Minibinder variants against a Chromatiaceae DUF4351 protein

The target is a DUF4351 domain-containing protein from Chromatiaceae, and the sequence used here may be one domain of it.

Target sequence: MLNLLTPIQETRAYQSIFAEGKVEGEAEGEAKGKAKGKASTLKRQLTRRFGPVPTWAEQRIDAATVAQLDSWLDGIFDAANVEDLIGPESG

The site is helical. One stretch of the target presents the basic residues Lys34, Lys36, Lys38, Arg44 and Arg48, along with Glu30, the polar Ser40, Thr41 and Gln45, and the small Gly33 and Gly37. A second stretch places hydrophobic Leu73, Ile76 and Phe77 beside acidic Asp74 and Asp78.

The binder is a 66-residue minibinder that meets this site with two helices.

Starting sequence: SDAAIEALAEEMLAEEFEDQVAALKADADAEDGDDEDEEEFIESLLRDLLKSQVKHLTKFLKRQLS

Backbone model:
Amino acid sequence: MLNLLTPIQETRAYQSIFAEGKVEGEAEGEAKGKAKGKASTLKRQLTRRFGPVPTWAEQRIDAATVAQLDSWLDGIFDAANVEDLIGPESG
Amino acid sequence: SDAAIEALAEEMLAEEFEDQVAALKADADAEDGDDEDEEEFIESLLRDLLKSQVKHLTKFLKRQLS
């Protein structure tokens, strides 16, 4: 049973992301939507496990490919902290 | 039991994902256009992601209990 609710601010980000992604072509639009959805989920899960996500980490997550996000989502429950999962800020 | 651990993992994550889905649908309804295809795509994506995360959490819980 989860005891914490996700902040409403993340919901607003989802709203704008998917409205923009539909126009260009179904394959490209789907990939952009997948990346944005997975990035939002990853940030939610990092926040719940490790506390507020640093800005550098948010930026790295927002720039990642779907493949990179999948890899991070695979390992989040085994990670000791944000840097353990996605690497140090210097990158 | 593997099924009990998986049910626990799903319960731990389900509320968060249902909140994401509900908020996304509420935002889509606020727009004047009623785009059911986009809502279905987004909901399907989040539900697939939930299933994937349940599998990962289940593995983690099994290791913690073994």

The structures, and the direction of every change in binding, are computational predictions that no measurement has confirmed. Each trial makes one or more replacements in the current lead, meaning the best design so far, and is compared with it.

Trial 1. The starting binder takes tyrosine in place of Leu50, a helix 2 residue with no steady target contact. Predicted affinity falls sharply, and leucine stays. The variant cannot be placed on the target with confidence. The larger ring may be hard to accommodate in this design, but the contacts do not explain the result.

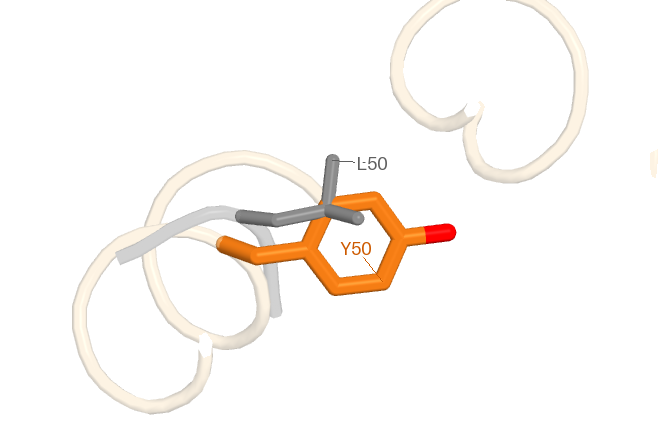
Tyrosine in place of binder Leu50, with the old side chain gray and the new one orange; target residues, blue in close-ups, are too distant to be drawn here. Throughout, dashed lines are the polar contacts of just the one model drawn; the description keeps to bonds found in a majority of the models.

Trial 2. Helix 2 receives leucine in place of Phe60, whose ring rests against target Phe77. The calculation strongly disfavors the replacement, and it is dropped. No reliable bound arrangement emerges. Leucine probably gives up the contact between the two rings without offering any other interaction in return.

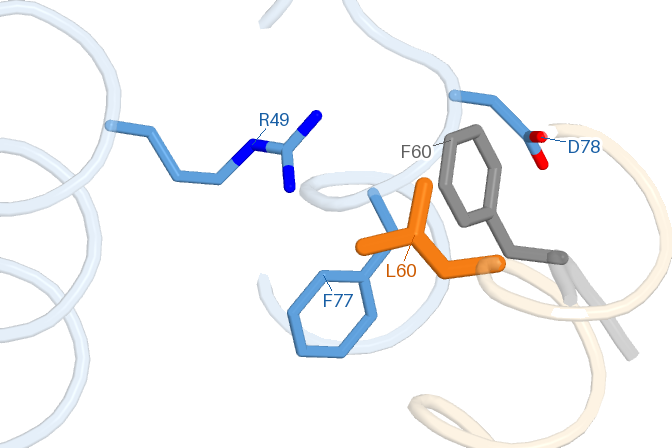
Leucine in place of binder Phe60, shown with target Arg49, Phe77 and Asp78.

Trial 3. Two replacements come together on helix 2: arginine in place of Leu49 and alanine in place of Arg63. The leucine sits among target Lys38, Thr41 and Leu73, while binder Arg63 forms a salt bridge with target Asp78. The pair ranks far worse, and neither is kept. The variant's position on the target is uncertain. A positive charge beside target Lys38 and the loss of a salt bridge could both be costly, and this trial cannot separate them.

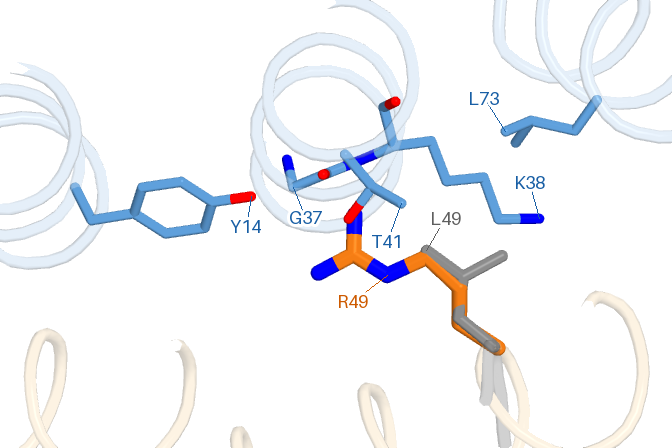
Arginine in place of binder Leu49, with target Tyr14, Gly37, Lys38, Thr41 and Leu73.

Trial 4. This variant has threonine in place of Gln53 on helix 2. The glutamine hydrogen bonds to target Gln45 and the backbone of target Leu73, and lies against both residues and target Phe77. The replacement is predicted to weaken binding greatly, so glutamine remains. The model finds no dependable complex. Threonine is polar too, but probably too short to link the two stretches of the site.

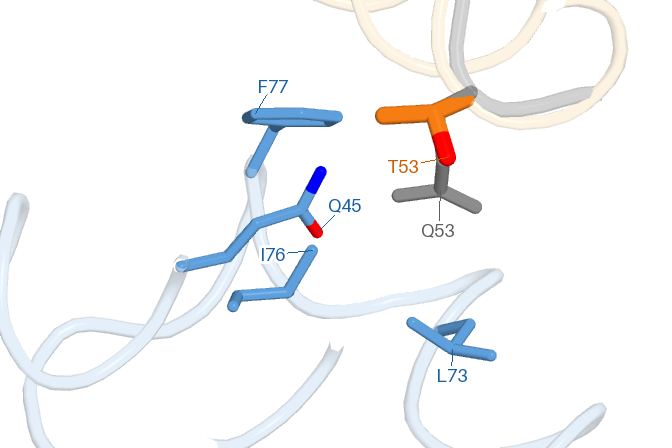
Threonine in place of binder Gln53, with target Gln45, Leu73, Ile76 and Phe77.

Trial 5. Helix 2 takes aspartate in place of Glu38 and lysine in place of His56. The glutamate has no stable target partner, whereas the histidine hydrogen bonds to target Asp74 and touches target Phe77. Together the replacements are predicted to be about neutral, and the current lead is unchanged. The aspartate also lacks a steady contact. The lysine touches the same two target residues as histidine and forms a salt bridge with Asp74, which suggests that one polar interaction stands in for another.

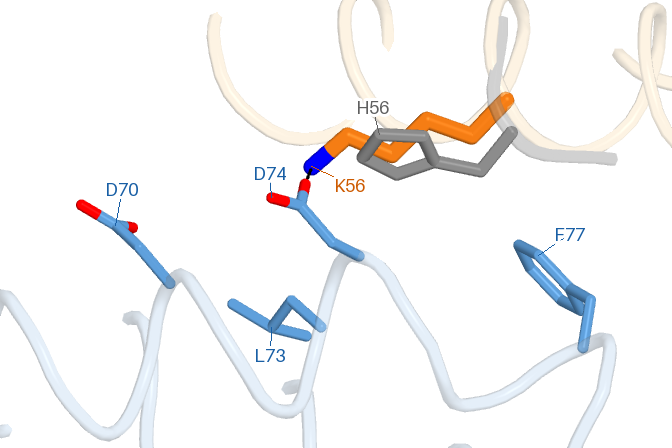
Lysine in place of binder His56, with target Asp70, Leu73, Asp74 and Phe77.

Trial 6. The replacement is tyrosine in place of Leu45, which leans from helix 2 against target Lys34. It is predicted to be strongly deleterious and is set aside. No trustworthy contacts can be assigned. Leucine suits the hydrocarbon part of a lysine side chain, and a longer, rigid ring may crowd the target helix.

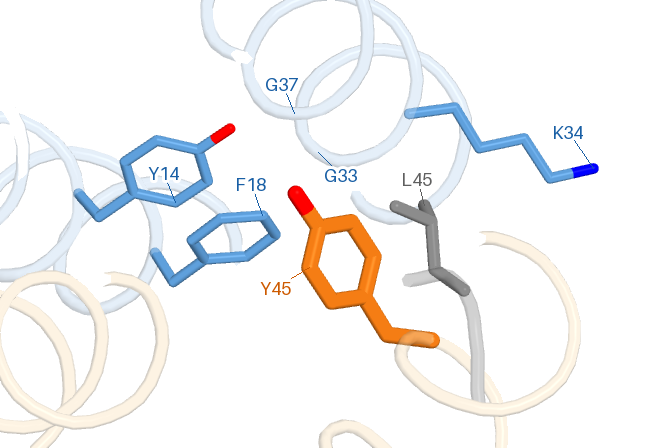
Tyrosine in place of binder Leu45, with target Tyr14, Phe18, Gly33, Lys34 and Gly37.

Trial 7. Helix 1 receives phenylalanine in place of Glu16 and leucine in place of Phe17. The glutamate lies along target Arg48 and forms a salt bridge with it, and the original phenylalanine touches target Thr41. The variant ranks worse and is not carried forward. Its binding geometry is unresolved. Losing the charge pair is a plausible cause, although the smaller side chain at binder position 17 may also matter.

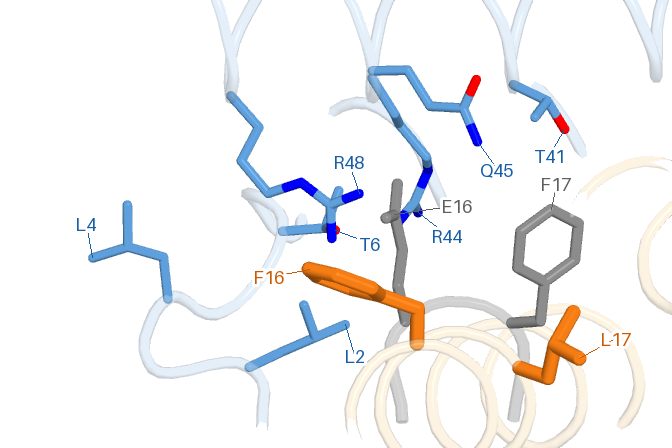
Phenylalanine in place of binder Glu16 and leucine in place of binder Phe17, with target residues including Thr41, Arg44, Gln45 and Arg48.

Trial 8. The binder takes aspartate in place of Gln20, a helix 1 residue that hydrogen bonds to target Thr41 and touches target Arg44. Predicted affinity rises, and this variant becomes the current lead. The aspartate rests against target Thr41 and forms salt bridges with both target Arg44 and Arg48. The binder also shifts, bringing its Ala23, Leu24 and Phe41 against target Arg44, Gly37 and Gly33, respectively. Binder Leu49 loses its packing with target Lys38 and Thr41, as does binder Gln53 with target Leu73. Pairing one carboxylate with two arginines, together with the new packing, likely outweighs those losses.

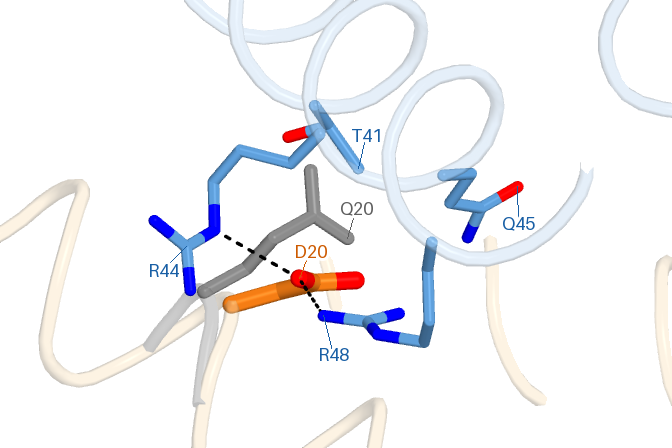
Aspartate in place of binder Gln20, with target Thr41, Arg44, Gln45 and Arg48.

Trial 9. Helix 1 now has glutamine in place of Leu13, one of the side chains surrounding target Phe77. The result ranks far worse, and leucine is retained. The calculation does not settle on a credible complex. A polar amide is probably a poor substitute for leucine in covering this side of the ring.

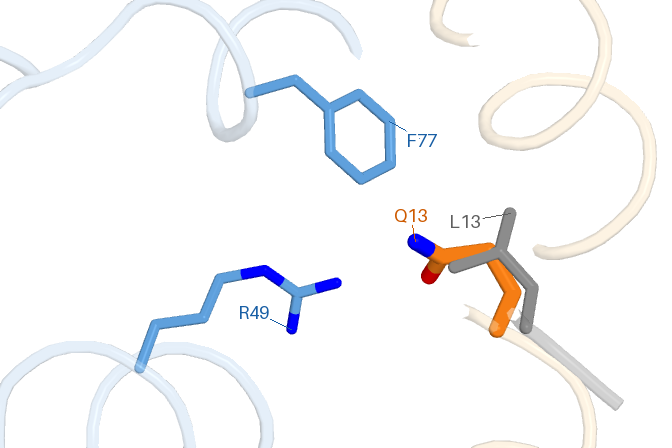
Glutamine in place of binder Leu13, with target Arg49 and Phe77.

Trial 10. This trial puts lysine in place of Leu46, a helix 2 residue that touches target Thr41 in the current lead. Predicted affinity falls steeply, and the replacement is discarded. Where the variant would sit is unclear. Lysine may disturb nonpolar packing while bringing positive charge toward an already basic stretch of the target.

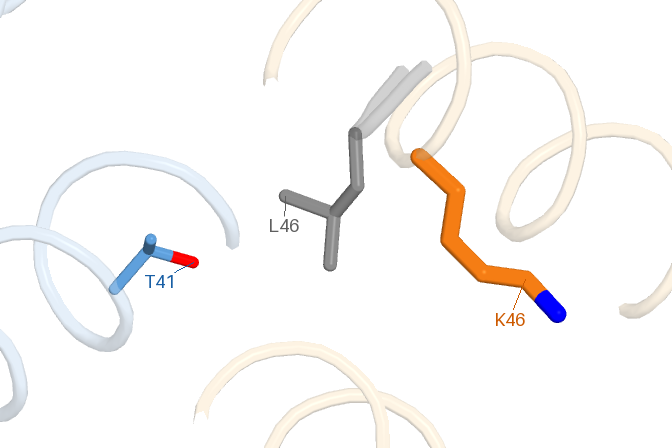
Lysine in place of binder Leu46, with target Thr41.

Trial 11. Helix 1 takes valine in place of Asp27, which has no lasting contact with the target. The calculation heavily disfavors it, so the current lead stands. There is no confident placement, and no lost contact accounts for the outcome. A branched, nonpolar side chain may suit this part of the helix, near target Ser40, less well than an acidic one.

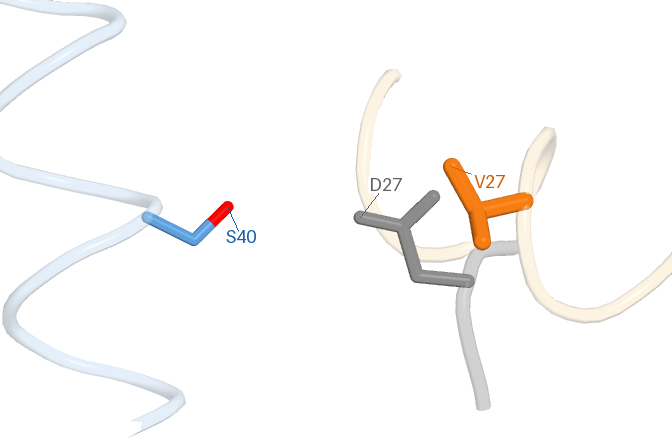
Valine in place of binder Asp27, with target Ser40.

Trial 12. The same position receives glutamate in place of Asp27, again starting without a steady target partner. This is predicted to be beneficial, and Glu27 joins Asp20 in the current lead. The glutamate hydrogen bonds to target Ser40. Its extra methylene group likely supplies the necessary reach while preserving the charge, and glutamate is generally better suited to helices than aspartate.

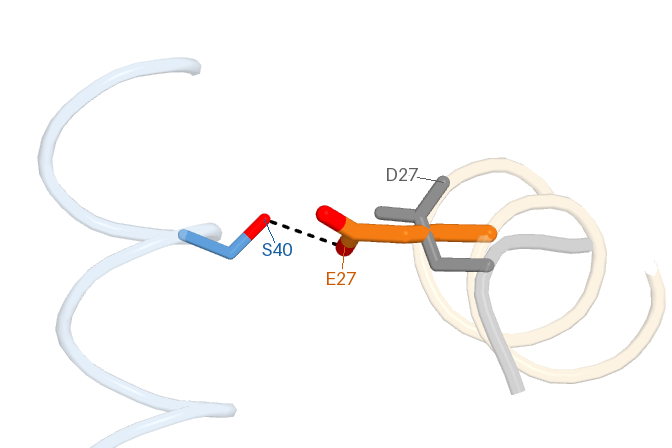
Glutamate in place of binder Asp27, with target Ser40.

Trial 13. The binder, now carrying Asp20 and Glu27, takes tyrosine in place of Leu50 on helix 2. The leucine still makes no consistent target contact. The replacement is predicted to strengthen binding and is carried forward. The tyrosine hydrogen bonds to target Gln45, and binder Leu49 regains contact with target Thr41. The same replacement ranks far worse in trial 1, so its effect depends on the rest of the binder. The shift that accompanies Asp20 may have put the hydroxyl within reach of its partner.

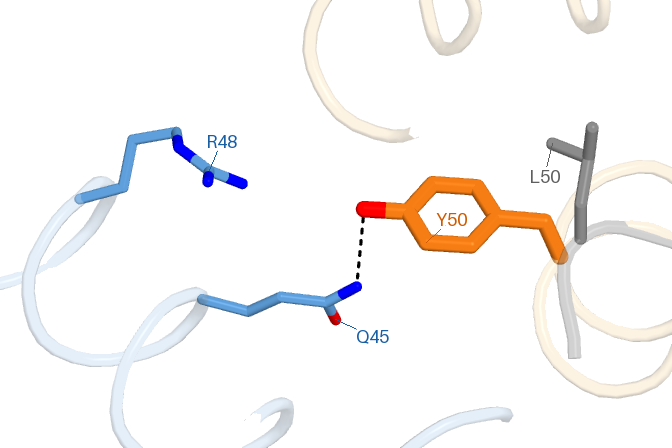
Tyrosine in place of binder Leu50, with target Gln45 and Arg48.

Trial 14. This variant combines glutamate in place of Asp29 on helix 1 with asparagine in place of Phe60 on helix 2. The aspartate has no regular target contact, and the phenylalanine lies against target Phe77. The pair ranks better, and both enter the current lead. Binder Glu29 gains no steady partner. Binder Asn60 still touches target Phe77 and adds hydrogen bonds to its backbone and to target Asp78. Meanwhile, binder Leu46 and His56 lose their packing with target Thr41 and Phe77, respectively. Unlike the leucine of trial 2, asparagine offers polar bonds in exchange for the ring. That may explain the gain, though neither replacement is tested alone.

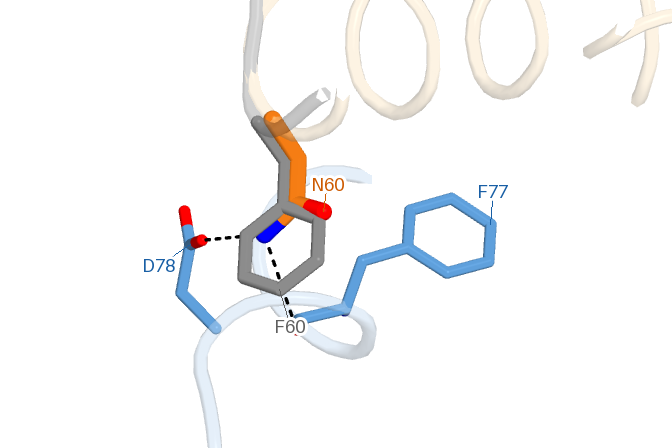
Asparagine in place of binder Phe60, with target Phe77 and Asp78.

Trial 15. Helix 2 receives alanine in place of Arg63, the salt bridge partner of target Asp78. Predicted affinity falls, and arginine stays. Alanine makes no steady target contact, and binder Leu49 loses a contact with target Lys38 that is present again in the current lead. The charge pair probably helps hold this end of the helix against the target.

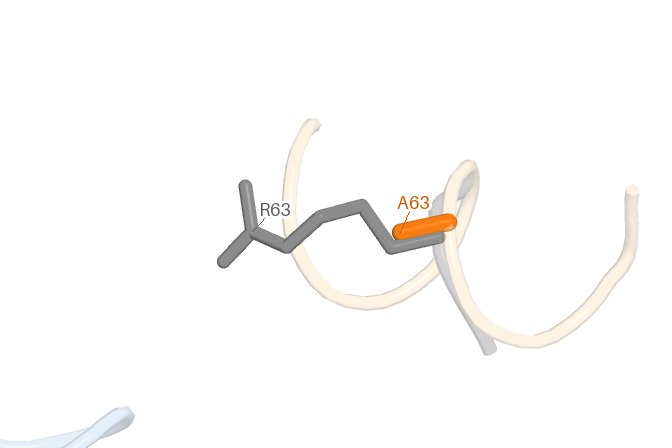
Alanine in place of binder Arg63, with no target residue near enough to be drawn.

Trial 16. The binder takes isoleucine in place of Leu49, which contacts target Lys38, Thr41 and Leu73 from helix 2. Predicted affinity is essentially unchanged, and the current lead keeps leucine. Isoleucine touches the same three residues, suggesting that this spot accepts either branching pattern in a hydrophobic side chain of this size.

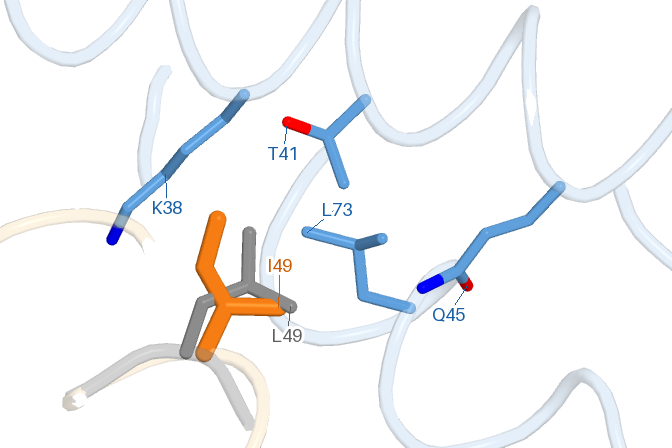
Isoleucine in place of binder Leu49, with target Lys38, Thr41, Gln45 and Leu73.

The best design overall comes from trial 14 and differs from the start by Asp20, Glu27, Glu29, Tyr50 and Asn60. It ranks far better than the starting design, and its interface is predicted with confidence.

Final sequence: SDAAIEALAEEMLAEEFEDDVAALKAEAEAEDGDDEDEEEFIESLLRDLYKSQVKHLTKNLKRQLS

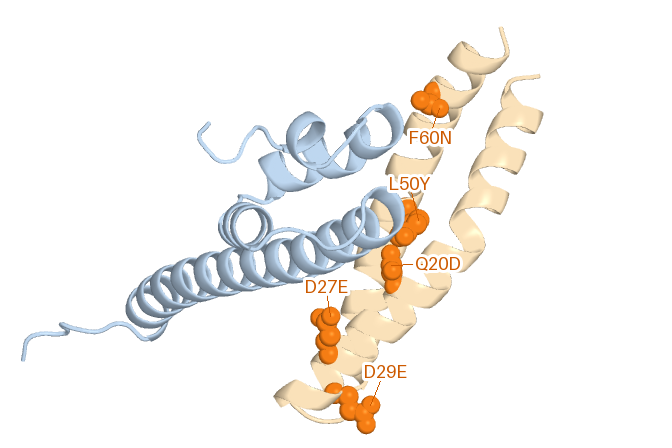
The whole final complex, with the target pale blue, the binder pale orange and the side chains that differ from the start as orange spheres.

Against this target, the predictions favor complementary charges on both stretches of the site. Acidic binder residues face the basic stretch: Glu16 pairs with target Arg48, Asp20 with target Arg44 and Arg48, and Glu31 with target Lys36. On the acidic stretch, binder Arg63 pairs with target Asp78. Glutamate is also preferred at binder position 27, although its hydrogen bond to target Ser40 does not persist in the final model.

Between these charges, the predictions favor compact hydrophobic packing alongside polar groups that can reach a partner. Binder Leu13 and Leu57 cover target Phe77, while binder Leu24, Phe41 and Leu45 lie along the target from Gly33 to Lys38. Binder position 49 accepts leucine or isoleucine. Hydrogen bonds run from binder Tyr50 and Gln53 to target Gln45, from binder Ser52 and His56 to target Asp74, and from binder Gln53 and Asn60 to the target backbone. Tyr50 is favored only in the design that already has Asp20 and Glu27, and Asn60 is assessed only together with Glu29.

The calculations argue against putting a polar or positive side chain in place of binder Leu13 or Leu46, a bulky ring at position 45, valine at 27 or leucine at 60. They also favor keeping the reach of binder Gln53 and the salt bridge of binder Arg63.